# Nanobody design review: Phage-Barnase-EndoU-ColicinE5/D-RelE like nuclease 3 domain-containing protein

The target is the Phage-Barnase-EndoU-ColicinE5/D-RelE like nuclease 3 domain-containing protein from Eubacteriales.

Target sequence, possibly a single domain: MIDKYKAYKKVGVINAEAATKLGFEFYGDVYASPGVLRHIIRRHGKQLTRNIKDNLTIIIERIICSPDYIGMNRRKTEIGAIELVKKIDSYIMLVLEFDTQNRYLYVASMYPVTKSKMKNKLYSGSIKEAV

Starting nanobody, numbered sequentially along the chain: QGQLVESGGGLVQPGGSLRLSCADAGDISRYLSLAWYRQAPGKERELVARISFNGVTNYADFVKGRFTISRDNAKSTLYLQMNSLKPEDTAMYYCARKRGIFISDPFKYWGQGTRVTVSA

Computed backbone of the complex, before any changes:
């Protein structure tokens, strides 16, 4: 971890078994910057329940530990982003990315997803049930 | 960025050994997964071995126990140690990479290959 990431907080882990089950090439600790946590609240806080906002880090860890759905998103980069969804108060999407230079996973975003959008993602195959 | 370049092929007798190398002008440590494929005349390319970013390896059934894939990120080199070579191992051997983070992502980027010939 380079010095500019000193403030990053470990918010979960994807172990080797979980990575294989989920179809990922790598495993390891997942980090979140204080900035991304503030951004999630600022950008999506009106659509998040109080329970989720008050327990943001715990919710992130729960989603990483046992997601209900998994997806792969390559719209922004060829490397791709991991999409994990868990139904809590609503369907919550957690987006993870991999920093190839510094070799760690990090939280890129978290936001709620409507039932309608979940149906579309399942129908198109962009997400699937985590087994 | 650059081009994957394989080396280390050659002519060897049955039972012999070869070590193939693959280098990139860039830094292969940046690639999440690397693989060796082979193609014998008249056949499709087939996976020989693959290795993940974290060092997890997988081998085709036909090479288990005889070949070892490894990556040396400090030297920016991928290796395939081939022991107990058989005539059916005769093929063009290719290094391959992908940029995607998913196991299902295809290996799309290939070198020119190095020829391995195993004959009495």

All structures and binding effects described here are predicted by computation, and none is measured.

## The CDR loops around target E25, E78 and F98

Step 1 changes I to L at position 101 in CDR3. The isoleucine lies against target I79, G80, I82 and F98, and its backbone hydrogen-bonds to those of target E25 and I79. The variant is predicted to bind more tightly and becomes the current lead. Leucine keeps all these contacts except G80, so its shape probably suits this hydrophobic pocket better.

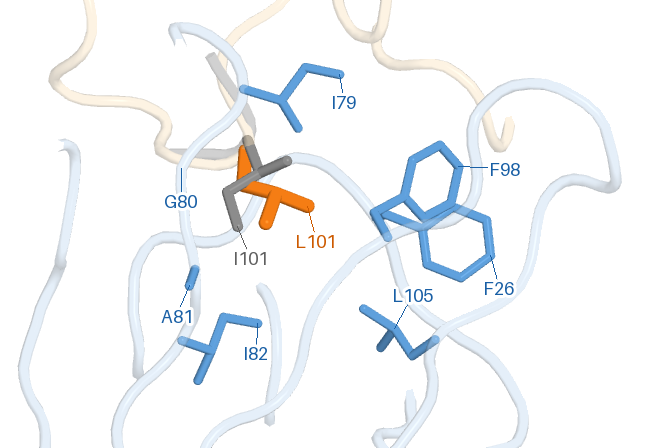
I to L at position 101 near target I79, I82 and F98, with the old side chain gray, the new one orange and target residues blue. Dashes in these pictures mark polar contacts in a single prediction; the description keeps to bonds found in a majority of the models.

Step 2 tries S to P at position 52, a CDR2 residue that only grazes target E25. Predicted binding is about the same, and serine stays. Proline makes equally faint contact, suggesting that its compact ring fits without adding anything.

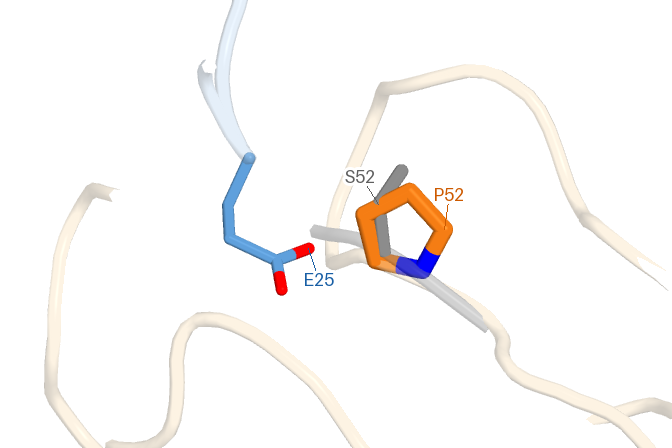
S to P at position 52, beside target E25.

Step 3 makes the edit L to A at position 32 in CDR1, where leucine rests against target F98. The result is expected to be a weaker binder. Alanine merely brushes target E25 and seems too short to cover F98. Among other shifts, binder F102 loses contact with target A81 and I82.

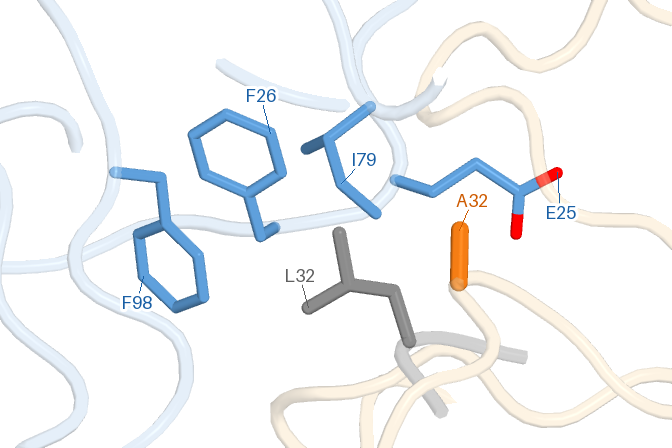
L to A at position 32, with target E25, F26, I79 and F98.

Step 4 changes K to Y at position 108 in CDR3, whose lysine has marginal contact with target E78. This design is predicted to bind more weakly. Tyrosine finds no lasting partner, and binder S29 loses its hydrogen bond to target R103. Removing a positive charge near the acidic E78 may explain the cost.

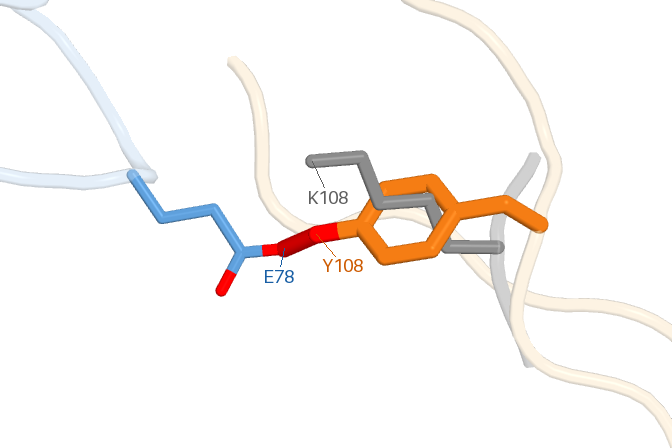
K to Y at position 108, near target E78.

## The CDR3 tip and neighboring CDR2

Step 5 changes L to Y at position 101, where leucine sits among target I79, I82 and F98. A weaker binder is expected. Tyrosine reaches target F24 and F26 and hydrogen-bonds to the backbones of G80 and F98. However, the backbone bond to target I79 disappears, and binder F102 and I103 lose hydrophobic contacts. The larger ring probably unseats the loop.

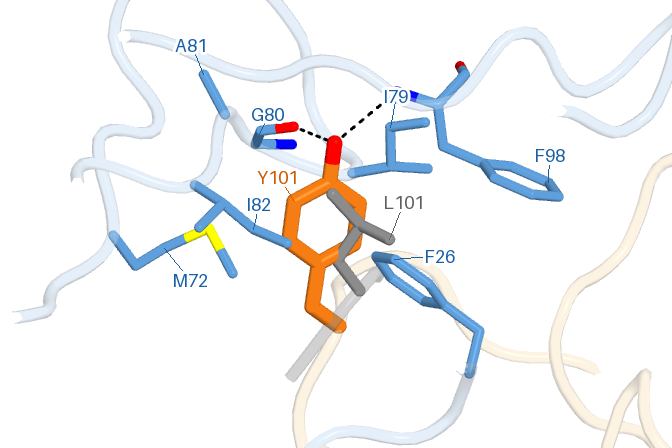
L to Y at position 101, among target F26, I79, G80, I82 and F98.

Step 6 tests S to V at position 52, replacing the serine at the edge of target E25. The variant is predicted to bind far more weakly. The complex cannot be modelled reliably, so there are no contacts to interpret. One possibility is that valine's branch next to the backbone crowds CDR2 in a way proline does not.

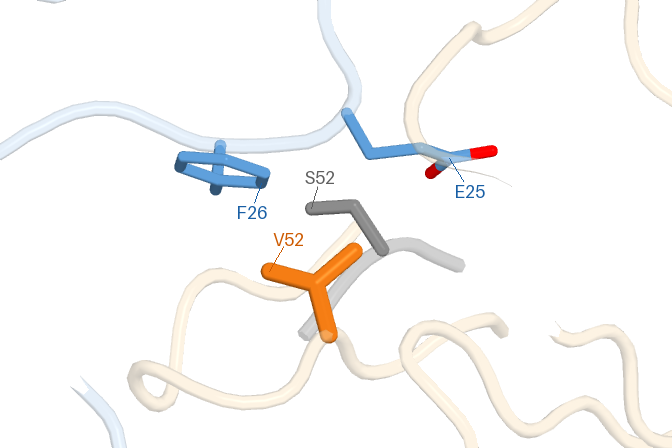
S to V at position 52, with target E25 and F26.

Step 7 edits the same lightly engaged serine, S to Y at position 52. This design is expected to be a much weaker binder than the current lead. Again no dependable binding arrangement emerges. Lack of room for the ring is plausible, though unconfirmed.

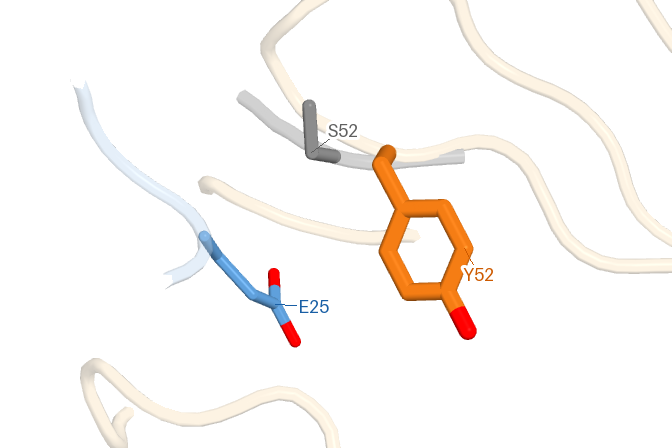
S to Y at position 52, beside target E25.

Step 8 changes F to Y at position 102 in CDR3, where phenylalanine nestles against target F24, M72, A81 and I82. The edited nanobody is predicted to bind more weakly. Tyrosine keeps F24 and M72 and adds a hydrogen bond to the target G71 backbone, but gives up A81 and I82. Binder S29 and Y109 also lose hydrogen bonds. Accommodating the hydroxyl likely pulls the ring from its hydrophobic seat.

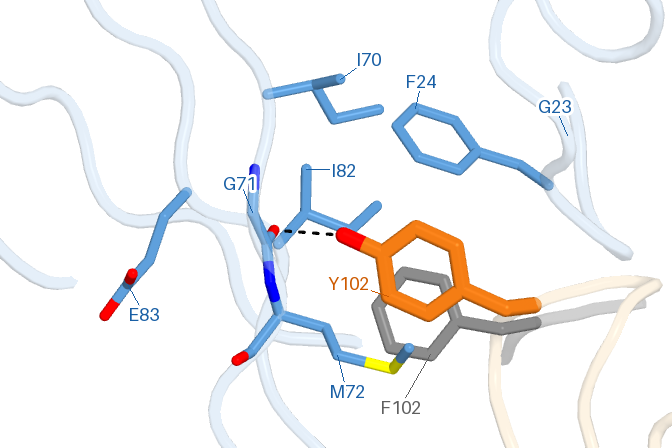
F to Y at position 102, with target F24, G71, M72 and I82.

## The surface around target F26 and F98

Step 9 makes the edit F to I at position 53, a CDR2 residue touching target F26 and R103. The result is expected to be a stronger binder and becomes the current lead, retaining L101. Isoleucine holds both contacts and adds target F98, while binder L32 gains contact with target E25. A smaller, branched hydrophobe may fit this surface more comfortably than a flat ring.

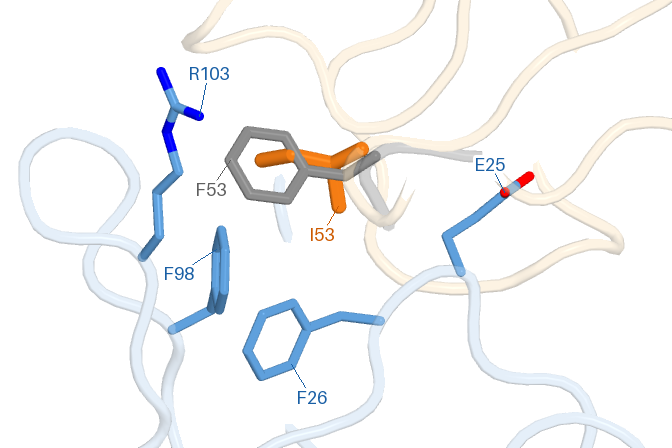
F to I at position 53, with target F26, F98 and R103.

Step 10 changes L to Q at position 101, replacing the leucine that contacts target I79, I82 and F98. This variant is predicted to bind much more weakly. Glutamine preserves both backbone hydrogen bonds and adds a bond to the target G80 backbone, but of the hydrophobic contacts only I82 remains. The extra bond probably cannot repay the cost of burying a polar amide.

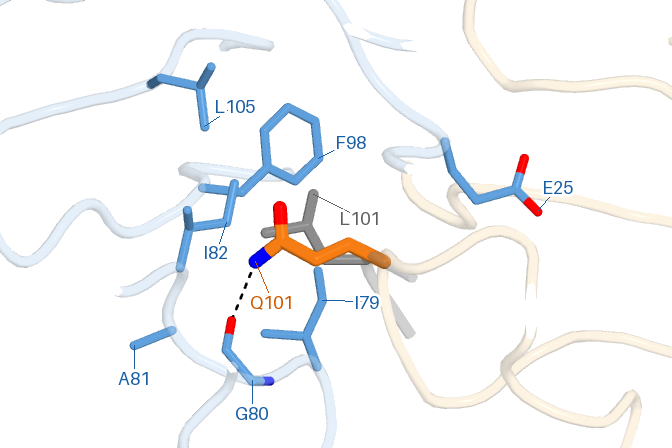
L to Q at position 101, among target I79, G80, I82 and F98.

Step 11 tries S to A at position 33 in CDR1, where serine skims target E25. The design is predicted to bind more tightly, so A33 joins I53 and L101 in the current lead. Alanine touches E25 just as lightly, and the contacts do not explain the gain.

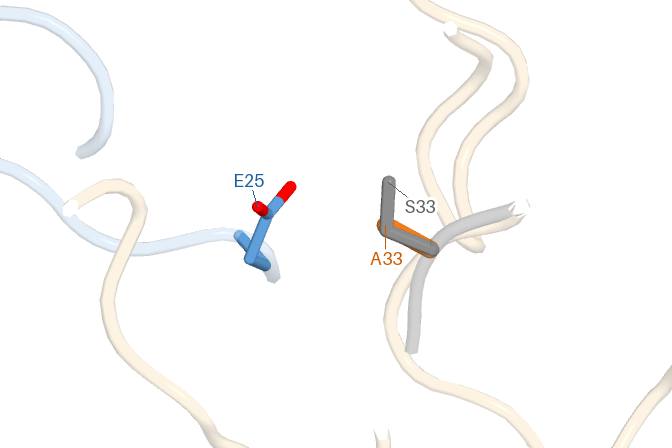
S to A at position 33, beside target E25.

Step 12 changes I to F at position 53. Here isoleucine contacts target F26, F98 and R103, with a backbone hydrogen bond to R103. The variant is expected to be a weaker binder, and isoleucine stays. Phenylalanine touches the same residues, but its backbone bonds to target E25 instead, and binder R30 and Y109 lose their packing against target T100 and E78, respectively. Together with step 9, this suggests that shape matters more here than simply reaching F98.

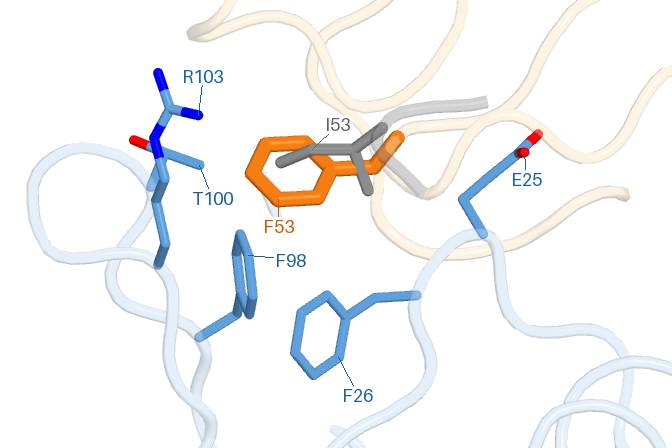
I to F at position 53, with target E25, F26, F98 and R103.

## CDR2 and CDR1, from target E25 to T100

Step 13 changes S to R at position 52, where serine still has only glancing contact with target E25. A far weaker binder is expected. Arginine nevertheless forms a salt bridge with E25 and hydrogen-bonds to target T20 and the backbones of F24 and E25. Meanwhile, binder R71 comes close to the similarly charged target R103. As with valine and tyrosine, crowding may be responsible, perhaps compounded here by repulsion.

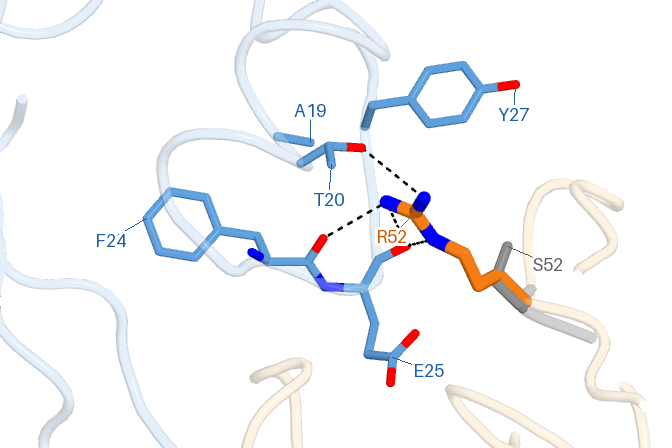
S to R at position 52, with target T20, F24 and E25.

Step 14 tests L to S at position 32, where leucine now lies against target E25 and F98. This design is predicted to bind far more weakly. Serine keeps E25 but loses F98, and binder R30 leaves target T100. Like the alanine variant, it points to a need for a hydrophobic side chain long enough to reach F98.

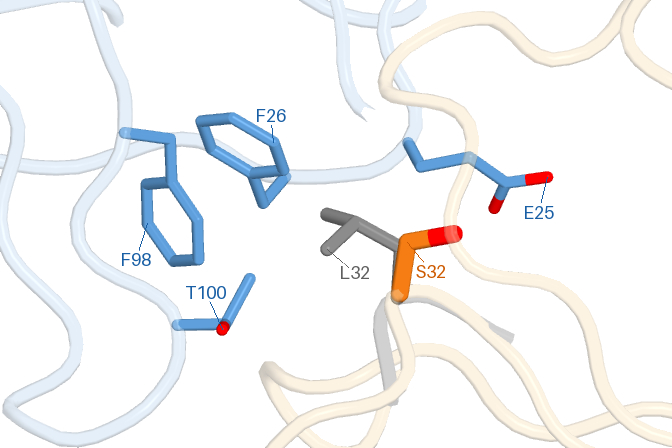
L to S at position 32, with target E25, F98 and T100.

Step 15 changes R to H at position 30 in CDR1, where arginine leans on target T100. The variant is predicted to bind about as tightly as the current lead, which is kept. Histidine contacts target Q101 instead, apparently exchanging one peripheral contact for another of similar value.

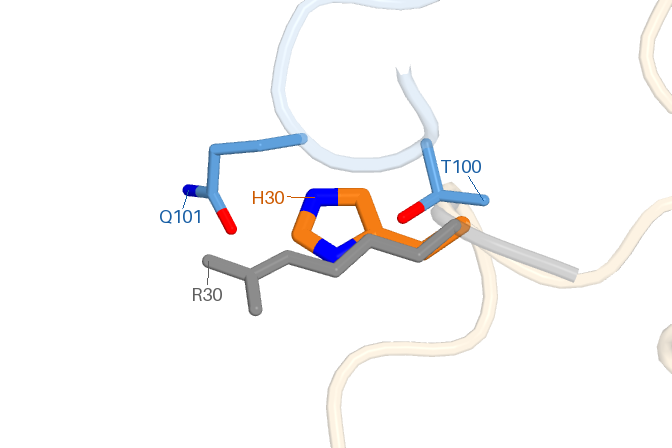
R to H at position 30, beside target T100 and Q101.

## The whole interface

The best design in the series comes from step 11. It combines S to A at position 33, F to I at position 53 and I to L at position 101. It is predicted to bind far more tightly than the starting nanobody, and its interface is modelled with confidence.

Final sequence: QGQLVESGGGLVQPGGSLRLSCADAGDISRYLALAWYRQAPGKERELVARISINGVTNYADFVKGRFTISRDNAKSTLYLQMNSLKPEDTAMYYCARKRGLFISDPFKYWGQGTRVTVSA

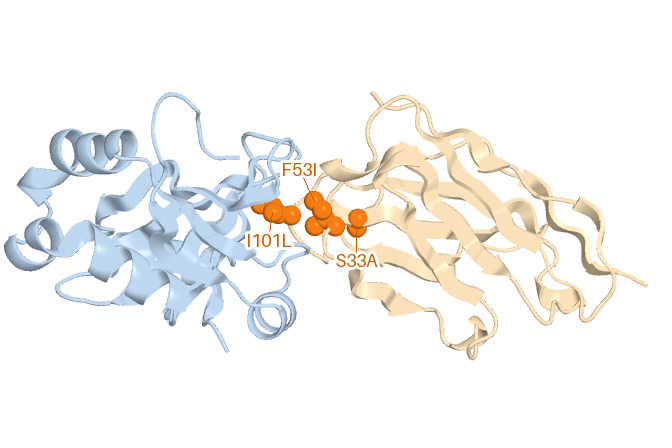
The final complex, with the target pale blue, the binder pale orange and side chains that differ from the start as orange spheres.

The predictions favor a hydrophobic CDR3 tip, with binder L101 against target I79, I82 and F98, and binder F102 against target F24, M72 and I82. Backbone hydrogen bonds join binder L101 to target E25 and I79, and binder I103 to target G23. They also favor aliphatic cover for target F98 from binder L32 and I53, alanine over serine at position 33, and a compact serine or proline at position 52.

Around this core, binder R50 and K98 form salt bridges with target E25, and binder D105 with target R74, although no step tests them. Position 30 accepts arginine or histidine, while lysine is preferred to tyrosine at 108.

The predictions argue against shortening binder L32, placing valine, tyrosine or arginine at 52, using glutamine or tyrosine at 101, or adding a hydroxyl to F102. At the CDR3 tip especially, they favor a close hydrophobic fit over extra hydrogen bonds.